Target, a ferredoxin from Carnobacteriaceae: MYYTKVNQDNCIACGLCQIISPNLFDYTSEGIAFSKMDLNAGKVPIPEERFGAFLDAYRKCPTGAILRSDRPFPPSEQRS

Starting design, a 93-residue minibinder: SRRRLLRELREIFIAIFKQGKKDGFDPKEVRSYFASIVEALGLKFFEIPASYYRHLKDYALSALDEIEKMNLSPKIKRKIRKIRERIERLRNQ

Folding the sequences together gives this model.
Amino acid sequence: MYYTKVNQDNCIACGLCQIISPNLFDYTSEGIAFSKMDLNAGKVPIPEERFGAFLDAYRKCPTGAILRSDRPFPPSEQRS
Amino acid sequence: SRRRLLRELREIFIAIFKQGKKDGFDPKEVRSYFASIVEALGLKFFEIPASYYRHLKDYALSALDEIEKMNLSPKIKRKIRKIRERIERLRNQ
Repeated sequence: MYYTKVNQDNCIACGLCQIISPNLFDYTSEGIAFSKMDLNAGKVPIPEERFGAFLDAYRKCPTGAILRSDRPFPPSEQRS
Repeated sequence: SRRRLLRELREIFIAIFKQGKKDGFDPKEVRSYFASIVEALGLKFFEIPASYYRHLKDYALSALDEIEKMNLSPKIKRKIRKIRERIERLRNQ
């Protein structure tokens, strides 16, 4: 079982992951990718039916900005 | 270097995506232009049959033609011209 989020600092806004895996990735108003299942938190496991498209997007990201983990990602920095 | 090229593309793609929206371009089509450019530059877009490679250059140049219809700043246009020159140097074989 895998989890994903995008390292947005490394994303080049090319949109490939949304083209390859439209059910898992979307983009901000600037074209920066994010995982839409959990607003890029990395807490929701990737459904098995979407795993093939996810792996394809993951492998083909030019900067490796798409992260993969076998565990939920730790919480992001909090506002406070 | 590959890292410098990727950072340059990030600047260019963000600017193009924003301007394309202002100019009424379909975001889906703009993303396809970026994909063509990334693929032609050999940035590991897909595993591609050898016969397909002979058309990658043409696809990328056509995408750049569409992008240059946008009202882009002179700075971004100069960077796009450098990318076009890099693609034009690719082999036609």

The site centred on the target loop from C11 to G15, flanked by the stretch from Y27 to I32 and by K60, P62 and T63. The binder's first helix lay across it, presenting R2, L6, R10, F13, I14, F17 and K18. Its second helix met target C14, G15, L16, Y27 and P62, and the following binder loop reached target K60.

All structures and binding effects described here were computed, and none was measured.

## Candidate 1: F13→Y

The starting sequence served as the first working design. F13→Y added a hydroxyl to a binder ring that rested on target I12, A13 and C14. Predicted affinity was much lower, and no reliable bound arrangement emerged. The hydroxyl may have crowded the loop or been buried without a hydrogen-bond partner.

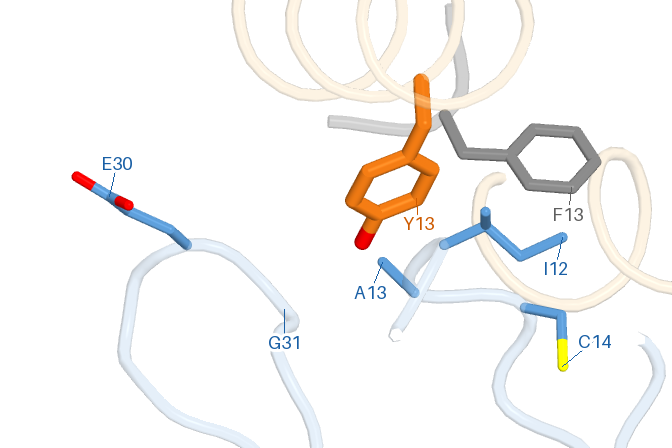
Binder F13→Y, with the old side chain in gray, the new one in orange, and target I12, A13, C14, E30 and G31 in blue. Each close-up shows one of several predicted models, with close polar atoms joined by dashes; the description keeps to bonds found in a majority of the models.

## Candidate 2: F34→L

In the binder's second helix, F34→L shrank a side chain lying against target C14. Predicted affinity was about the same, and F34 stayed. Leucine still reached target C14, although binder L6 lost touch with target I12. An aromatic ring seemed unnecessary for this contact.

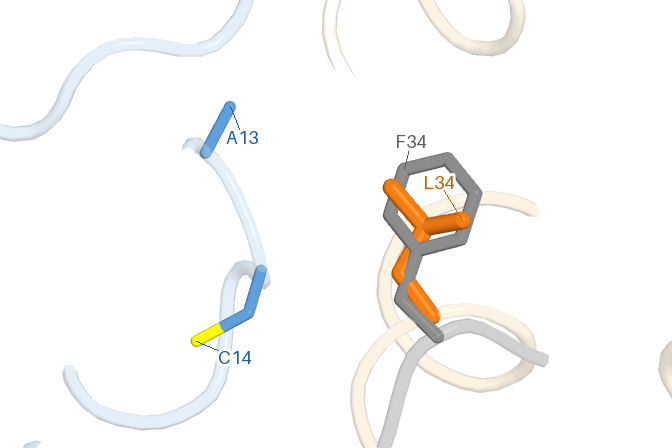
Binder F34→L beside target A13 and C14.

## Candidate 3: I14→K

Binder I14, in the first helix, leaned on target I32, and I14→K gave it a flexible, positively charged side chain. The result was lower predicted affinity, with the binder's placement uncertain. Lysine was probably a poorer partner for the target's nonpolar isoleucine.

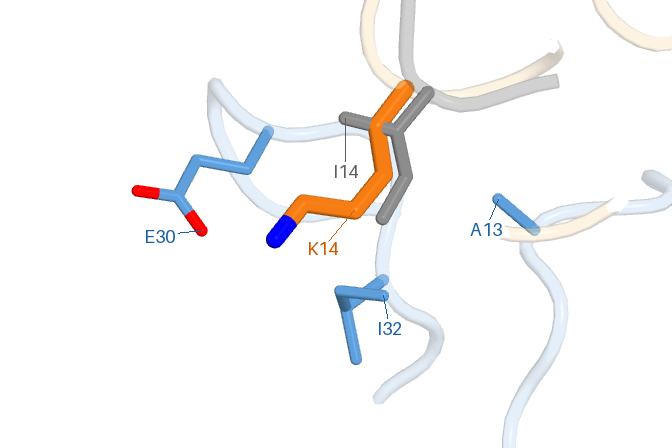
Binder I14→K near target A13, E30 and I32.

## Candidate 4: I14→Y

I14→Y replaced the same binder contact with target I32, this time with a large aromatic residue. Predicted affinity came out lower, and the complex could not be modelled with confidence. Together with the lysine result, this suggested a preference for a compact, nonpolar side chain.

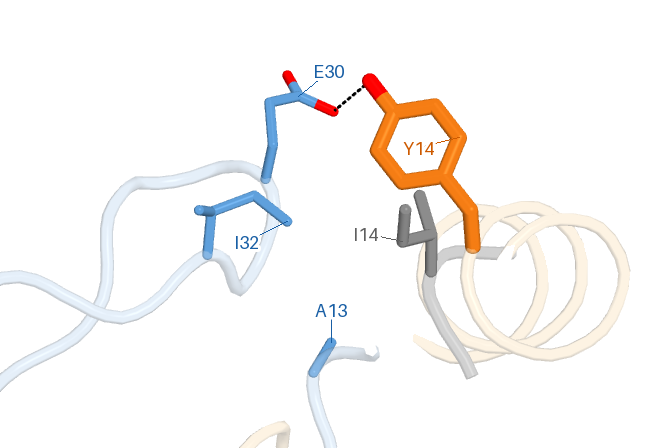
Binder I14→Y near target A13, E30 and I32.

## Candidate 5: F45→R

In the binder loop, F45→R replaced a ring that only grazed target K60. Predicted affinity was higher, and R45 entered the working design.

The arginine brushed target Y58 through P62 and G64, without firm contact. Elsewhere, binder F17 gained contact with target S29, and binder K44 with target L16. The benefit may have come from this small resettling, or from exchanging a little-used hydrophobic ring for a side chain suited to water.

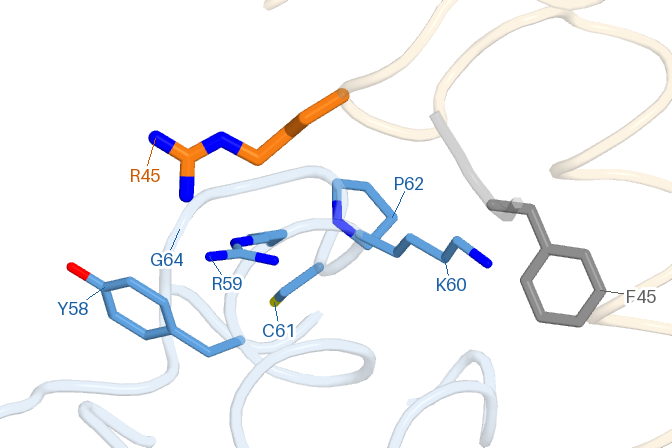
Binder F45→R with target Y58 through P62 and G64, the old binder overlaid on the new pose.

## Candidate 6: F17→R

F17→R put arginine in the binder's first helix, where a ring had covered target Y27, S29, E30 and G31. This candidate had much lower predicted affinity and no dependable pose. Although target E30 offered an opposite charge, the patch apparently suited a broad nonpolar face better.

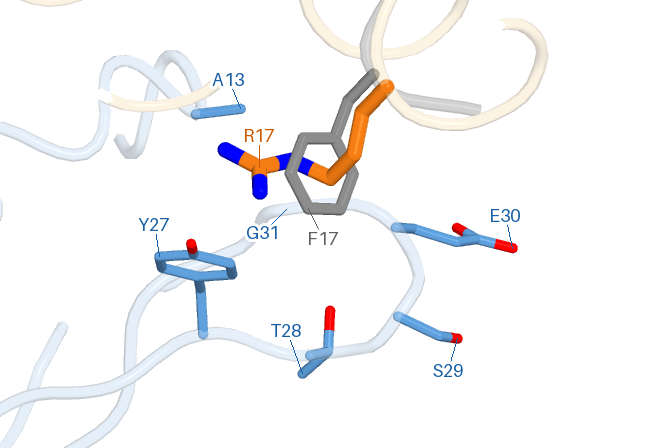
Binder F17→R with target A13 and Y27 through G31.

## Candidate 7: K44→V

Binder loop residue K44 lay against target L16 and K60, and K44→V made it short and uncharged. With higher predicted affinity, this became the working design. Valine kept the contact with target K60, though not with L16 in this model. Removing a positive charge beside the target's lysine plausibly relieved repulsion.

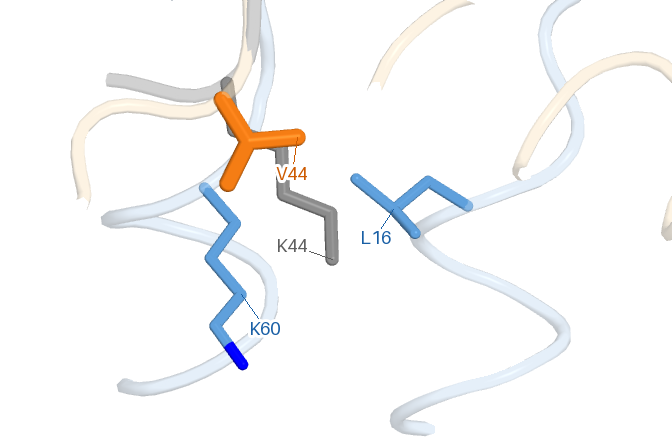
Binder K44→V beside target L16 and K60.

## Candidate 8: R10→I

In the first helix, binder R10 hydrogen-bonded to the backbone of target Q8 and C11 and rested on target I12. R10→I gave much lower predicted affinity, leaving no trustworthy model of the contacts. An isoleucine side chain cannot donate hydrogen bonds, so losing those backbone links was the likely cause.

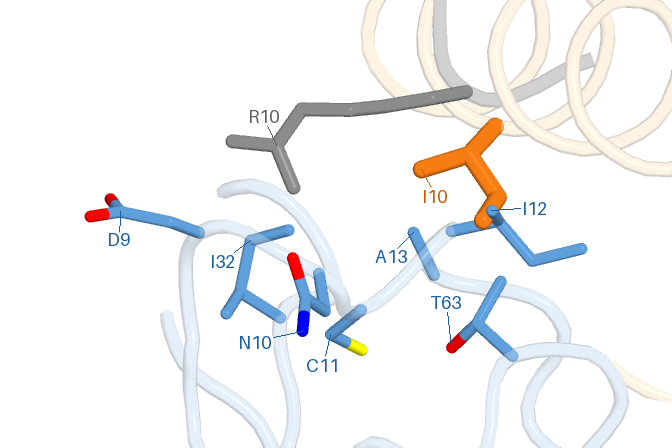
Binder R10→I overlaid on the earlier pose, with target D9 through A13, I32 and T63.

## Candidate 9: R31→F

R31→F changed a residue in the binder's second helix that touched target G15 and Y27 and hydrogen-bonded to target Q18. Predicted affinity was much higher, and F31 was carried forward.

The hydrogen bond was gone, but the ring retained target G15 and Y27 and added C14, I19 and G31. Binder P27 also settled against target Y27. Glycines leave their backbone accessible to a flat ring, and with isoleucine and tyrosine nearby, this surface probably rewarded nonpolar burial more than a polar link.

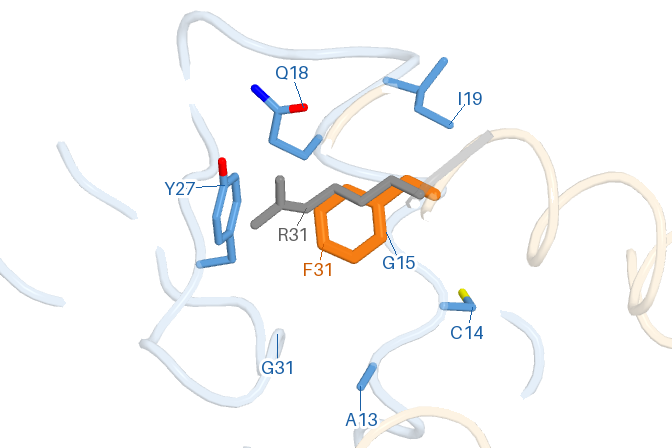
Binder R31→F among target C14, G15, Q18, I19, Y27 and G31.

## Candidate 10: F13→E

F13→E substituted an acid for the binder ring on target I12, A13 and C14. Predicted affinity was far lower than for the working design, and the pose was unresolved. A carboxylate would probably have had to shed water against this nonpolar patch with little in return.

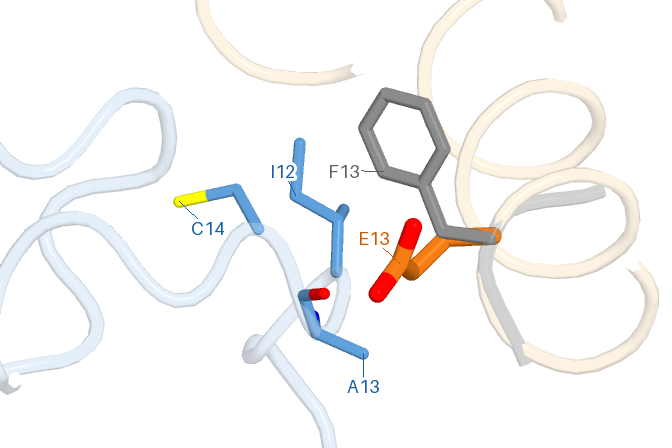
Binder F13→E facing target I12, A13 and C14.

## Candidate 11: F13→L

F13→L exchanged that same ring on target I12, A13 and C14 for a smaller hydrophobic group. Predicted affinity hardly moved, and the working design kept F13.

Leucine touched target I12 and C14 but not A13, while binder L6 traded target I12 for P62. Set beside tyrosine and glutamate, this implied that a fully nonpolar side chain mattered more here than aromaticity.

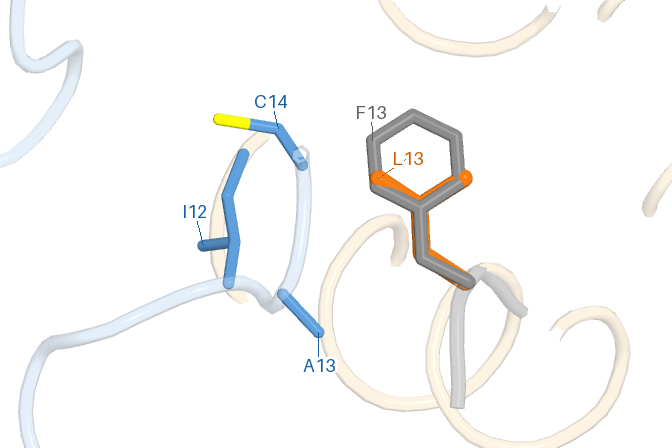
Binder F13→L facing target I12, A13 and C14.

## Candidate 12: L9→W

Binder L9, in the first helix, made only glancing contact with target I12, and L9→W enlarged it considerably. Much lower predicted affinity followed. Tryptophan likewise only skimmed target I12, so the contacts did not explain the loss. Its bulk may have disturbed the binder's own packing.

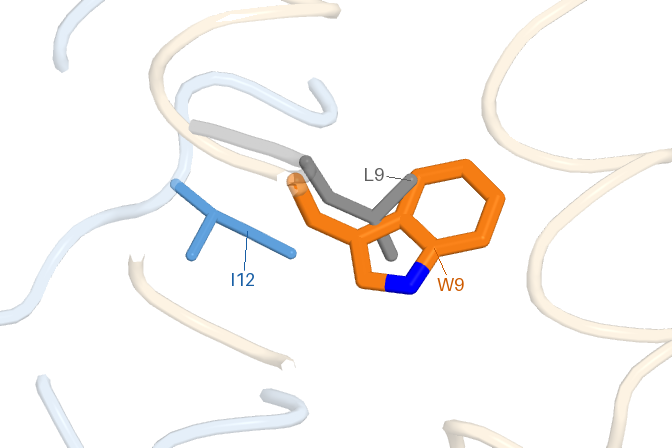
Binder L9→W next to target I12.

## Candidate 13: P27→S

Early in the binder's second helix, P27→S replaced a proline that touched target Y27. There was no clear change in predicted affinity, so P27 remained. Serine met the same tyrosine, suggesting that the contact did not depend on proline's ring.

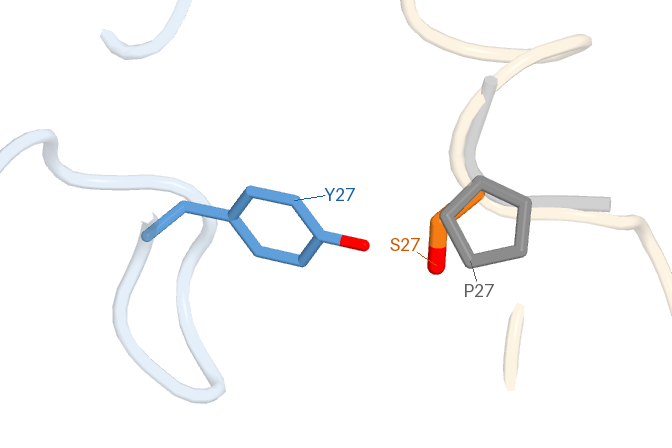
Binder P27→S next to target Y27.

## Candidate 14: F13→Y

F13→Y was repeated in a binder now carrying F31, V44 and R45, where F13 still sat on target I12, A13 and C14. Once again predicted affinity was much lower, with no convincing pose. The intervening edits had apparently made the hydroxyl no easier to accommodate.

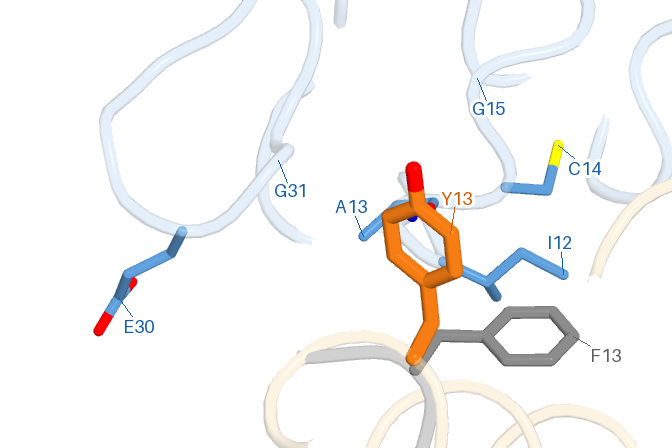
Binder F13→Y overlaid on the earlier pose, with target I12 through G15, E30 and G31.

## Candidate 15: R10→V

R10→V put a short, branched residue in place of the binder arginine that touched target I12 and bonded to the backbone of target Q8 and C11. Predicted affinity was far lower, and the binder could not be placed reliably. As with isoleucine, a nonpolar side chain seemed unable to replace arginine's reach and hydrogen bonds.

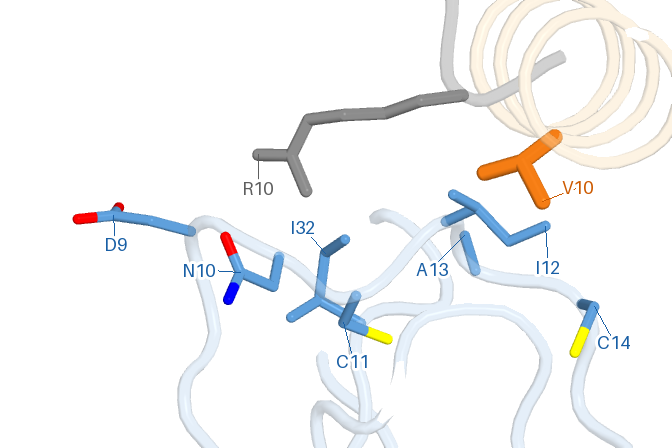
Binder R10→V overlaid on the earlier pose, with target D9 through C14 and I32.

## Candidate 16: V38→E

In the working design's second helix, V38 lightly touched target I12 and C14. Introducing a negative charge with V38→E made predicted affinity much lower and left the bound arrangement in doubt. The longer, charged side chain probably fitted poorly into a confined, nonpolar space.

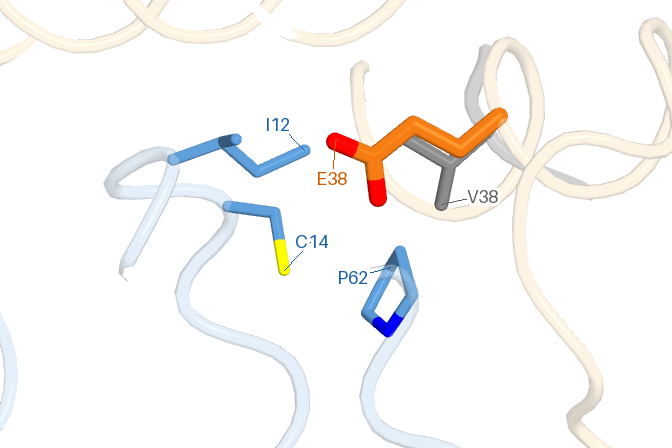
Binder V38→E overlaid on the earlier pose, with target I12, C14 and P62.

## Candidate 17: V38→F

V38→F swapped the same binder valine, just within reach of target I12 and C14, for a large nonpolar ring. Here too, predicted affinity was much lower.

The ring pressed against target I12, C14, L16 and P62, and binder F46 gained target L16. However, binder L6 lost target I12, and binder F31 lost target G31. The added bulk may have acted as a wedge, making local contacts while unseating others.

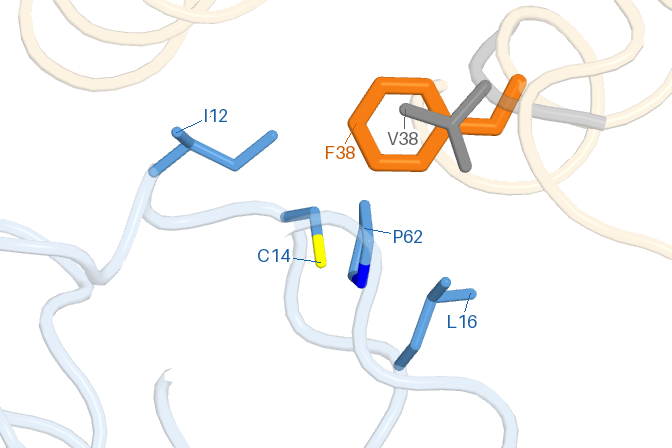
Binder V38→F among target I12, C14, L16 and P62.

## Candidate 18: F34→M

F34→M replaced the binder ring on target C14 with a flexible, sulfur-containing chain. Predicted affinity was essentially unchanged, and the edit was not kept. Methionine preserved that contact, and binder F46 picked up target R59. Like leucine, it appeared to supply enough nonpolar surface.

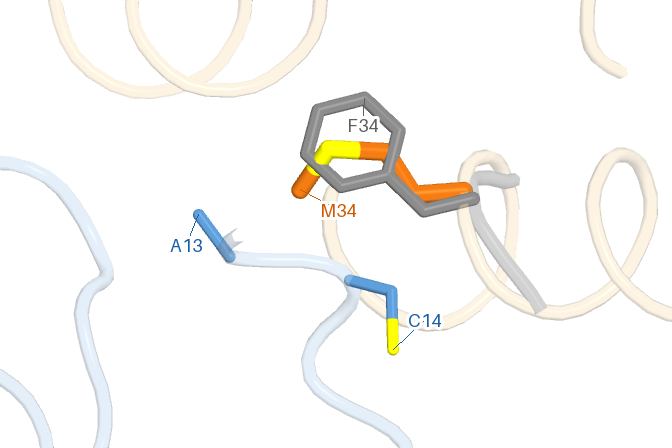
Binder F34→M beside target A13 and C14.

## Final design

Candidate 9 was the best overall, combining F45→R, K44→V and R31→F. Its predicted affinity was much higher than that of the starting design. Its interface was modelled with confidence, and in it binder V44 touched both L16 and K60 of the target.

Final sequence: SRRRLLRELREIFIAIFKQGKKDGFDPKEVFSYFASIVEALGLVRFEIPASYYRHLKDYALSALDEIEKMNLSPKIKRKIRKIRERIERLRNQ

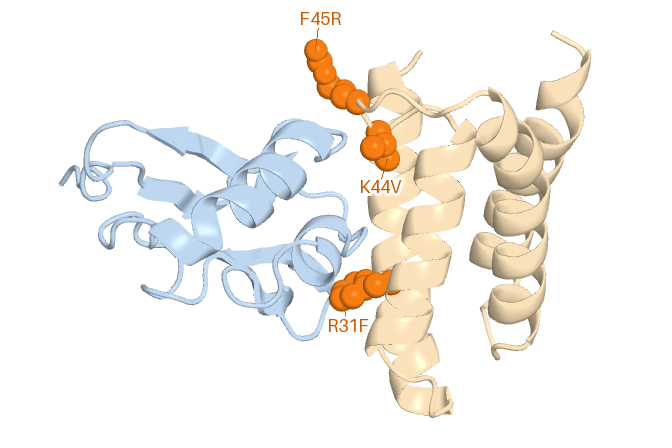
The final complex, with the target in pale blue, the binder in pale orange, and the changed side chains F31, V44 and R45 as orange spheres.

## What the predictions favored

The predictions favored nonpolar cover over the target's I12 to G15 and Y27 to I32 stretches. On the binder, that meant phenylalanine over arginine at positions 17 and 31, isoleucine over lysine or tyrosine at 14, and phenylalanine or leucine at 13. Position 34 accepted phenylalanine, leucine or methionine, and position 27 took proline or serine.

Among polar contacts, they favored binder R10 reaching the backbone of target Q8 and C11. Binder R2 also bonded to the backbone of target P62, and binder K18 formed a salt bridge with target E30, but neither was varied. In the binder loop near target K60, valine was preferred to lysine at 44, and arginine to phenylalanine at the loosely engaged position 45.

The predictions argued against a hydroxyl or acid at binder position 13, short nonpolar residues at 10, tryptophan at 9, and charge or a bulky ring at 38. At those last two positions, light contact with the target was no sign that a larger side chain would help.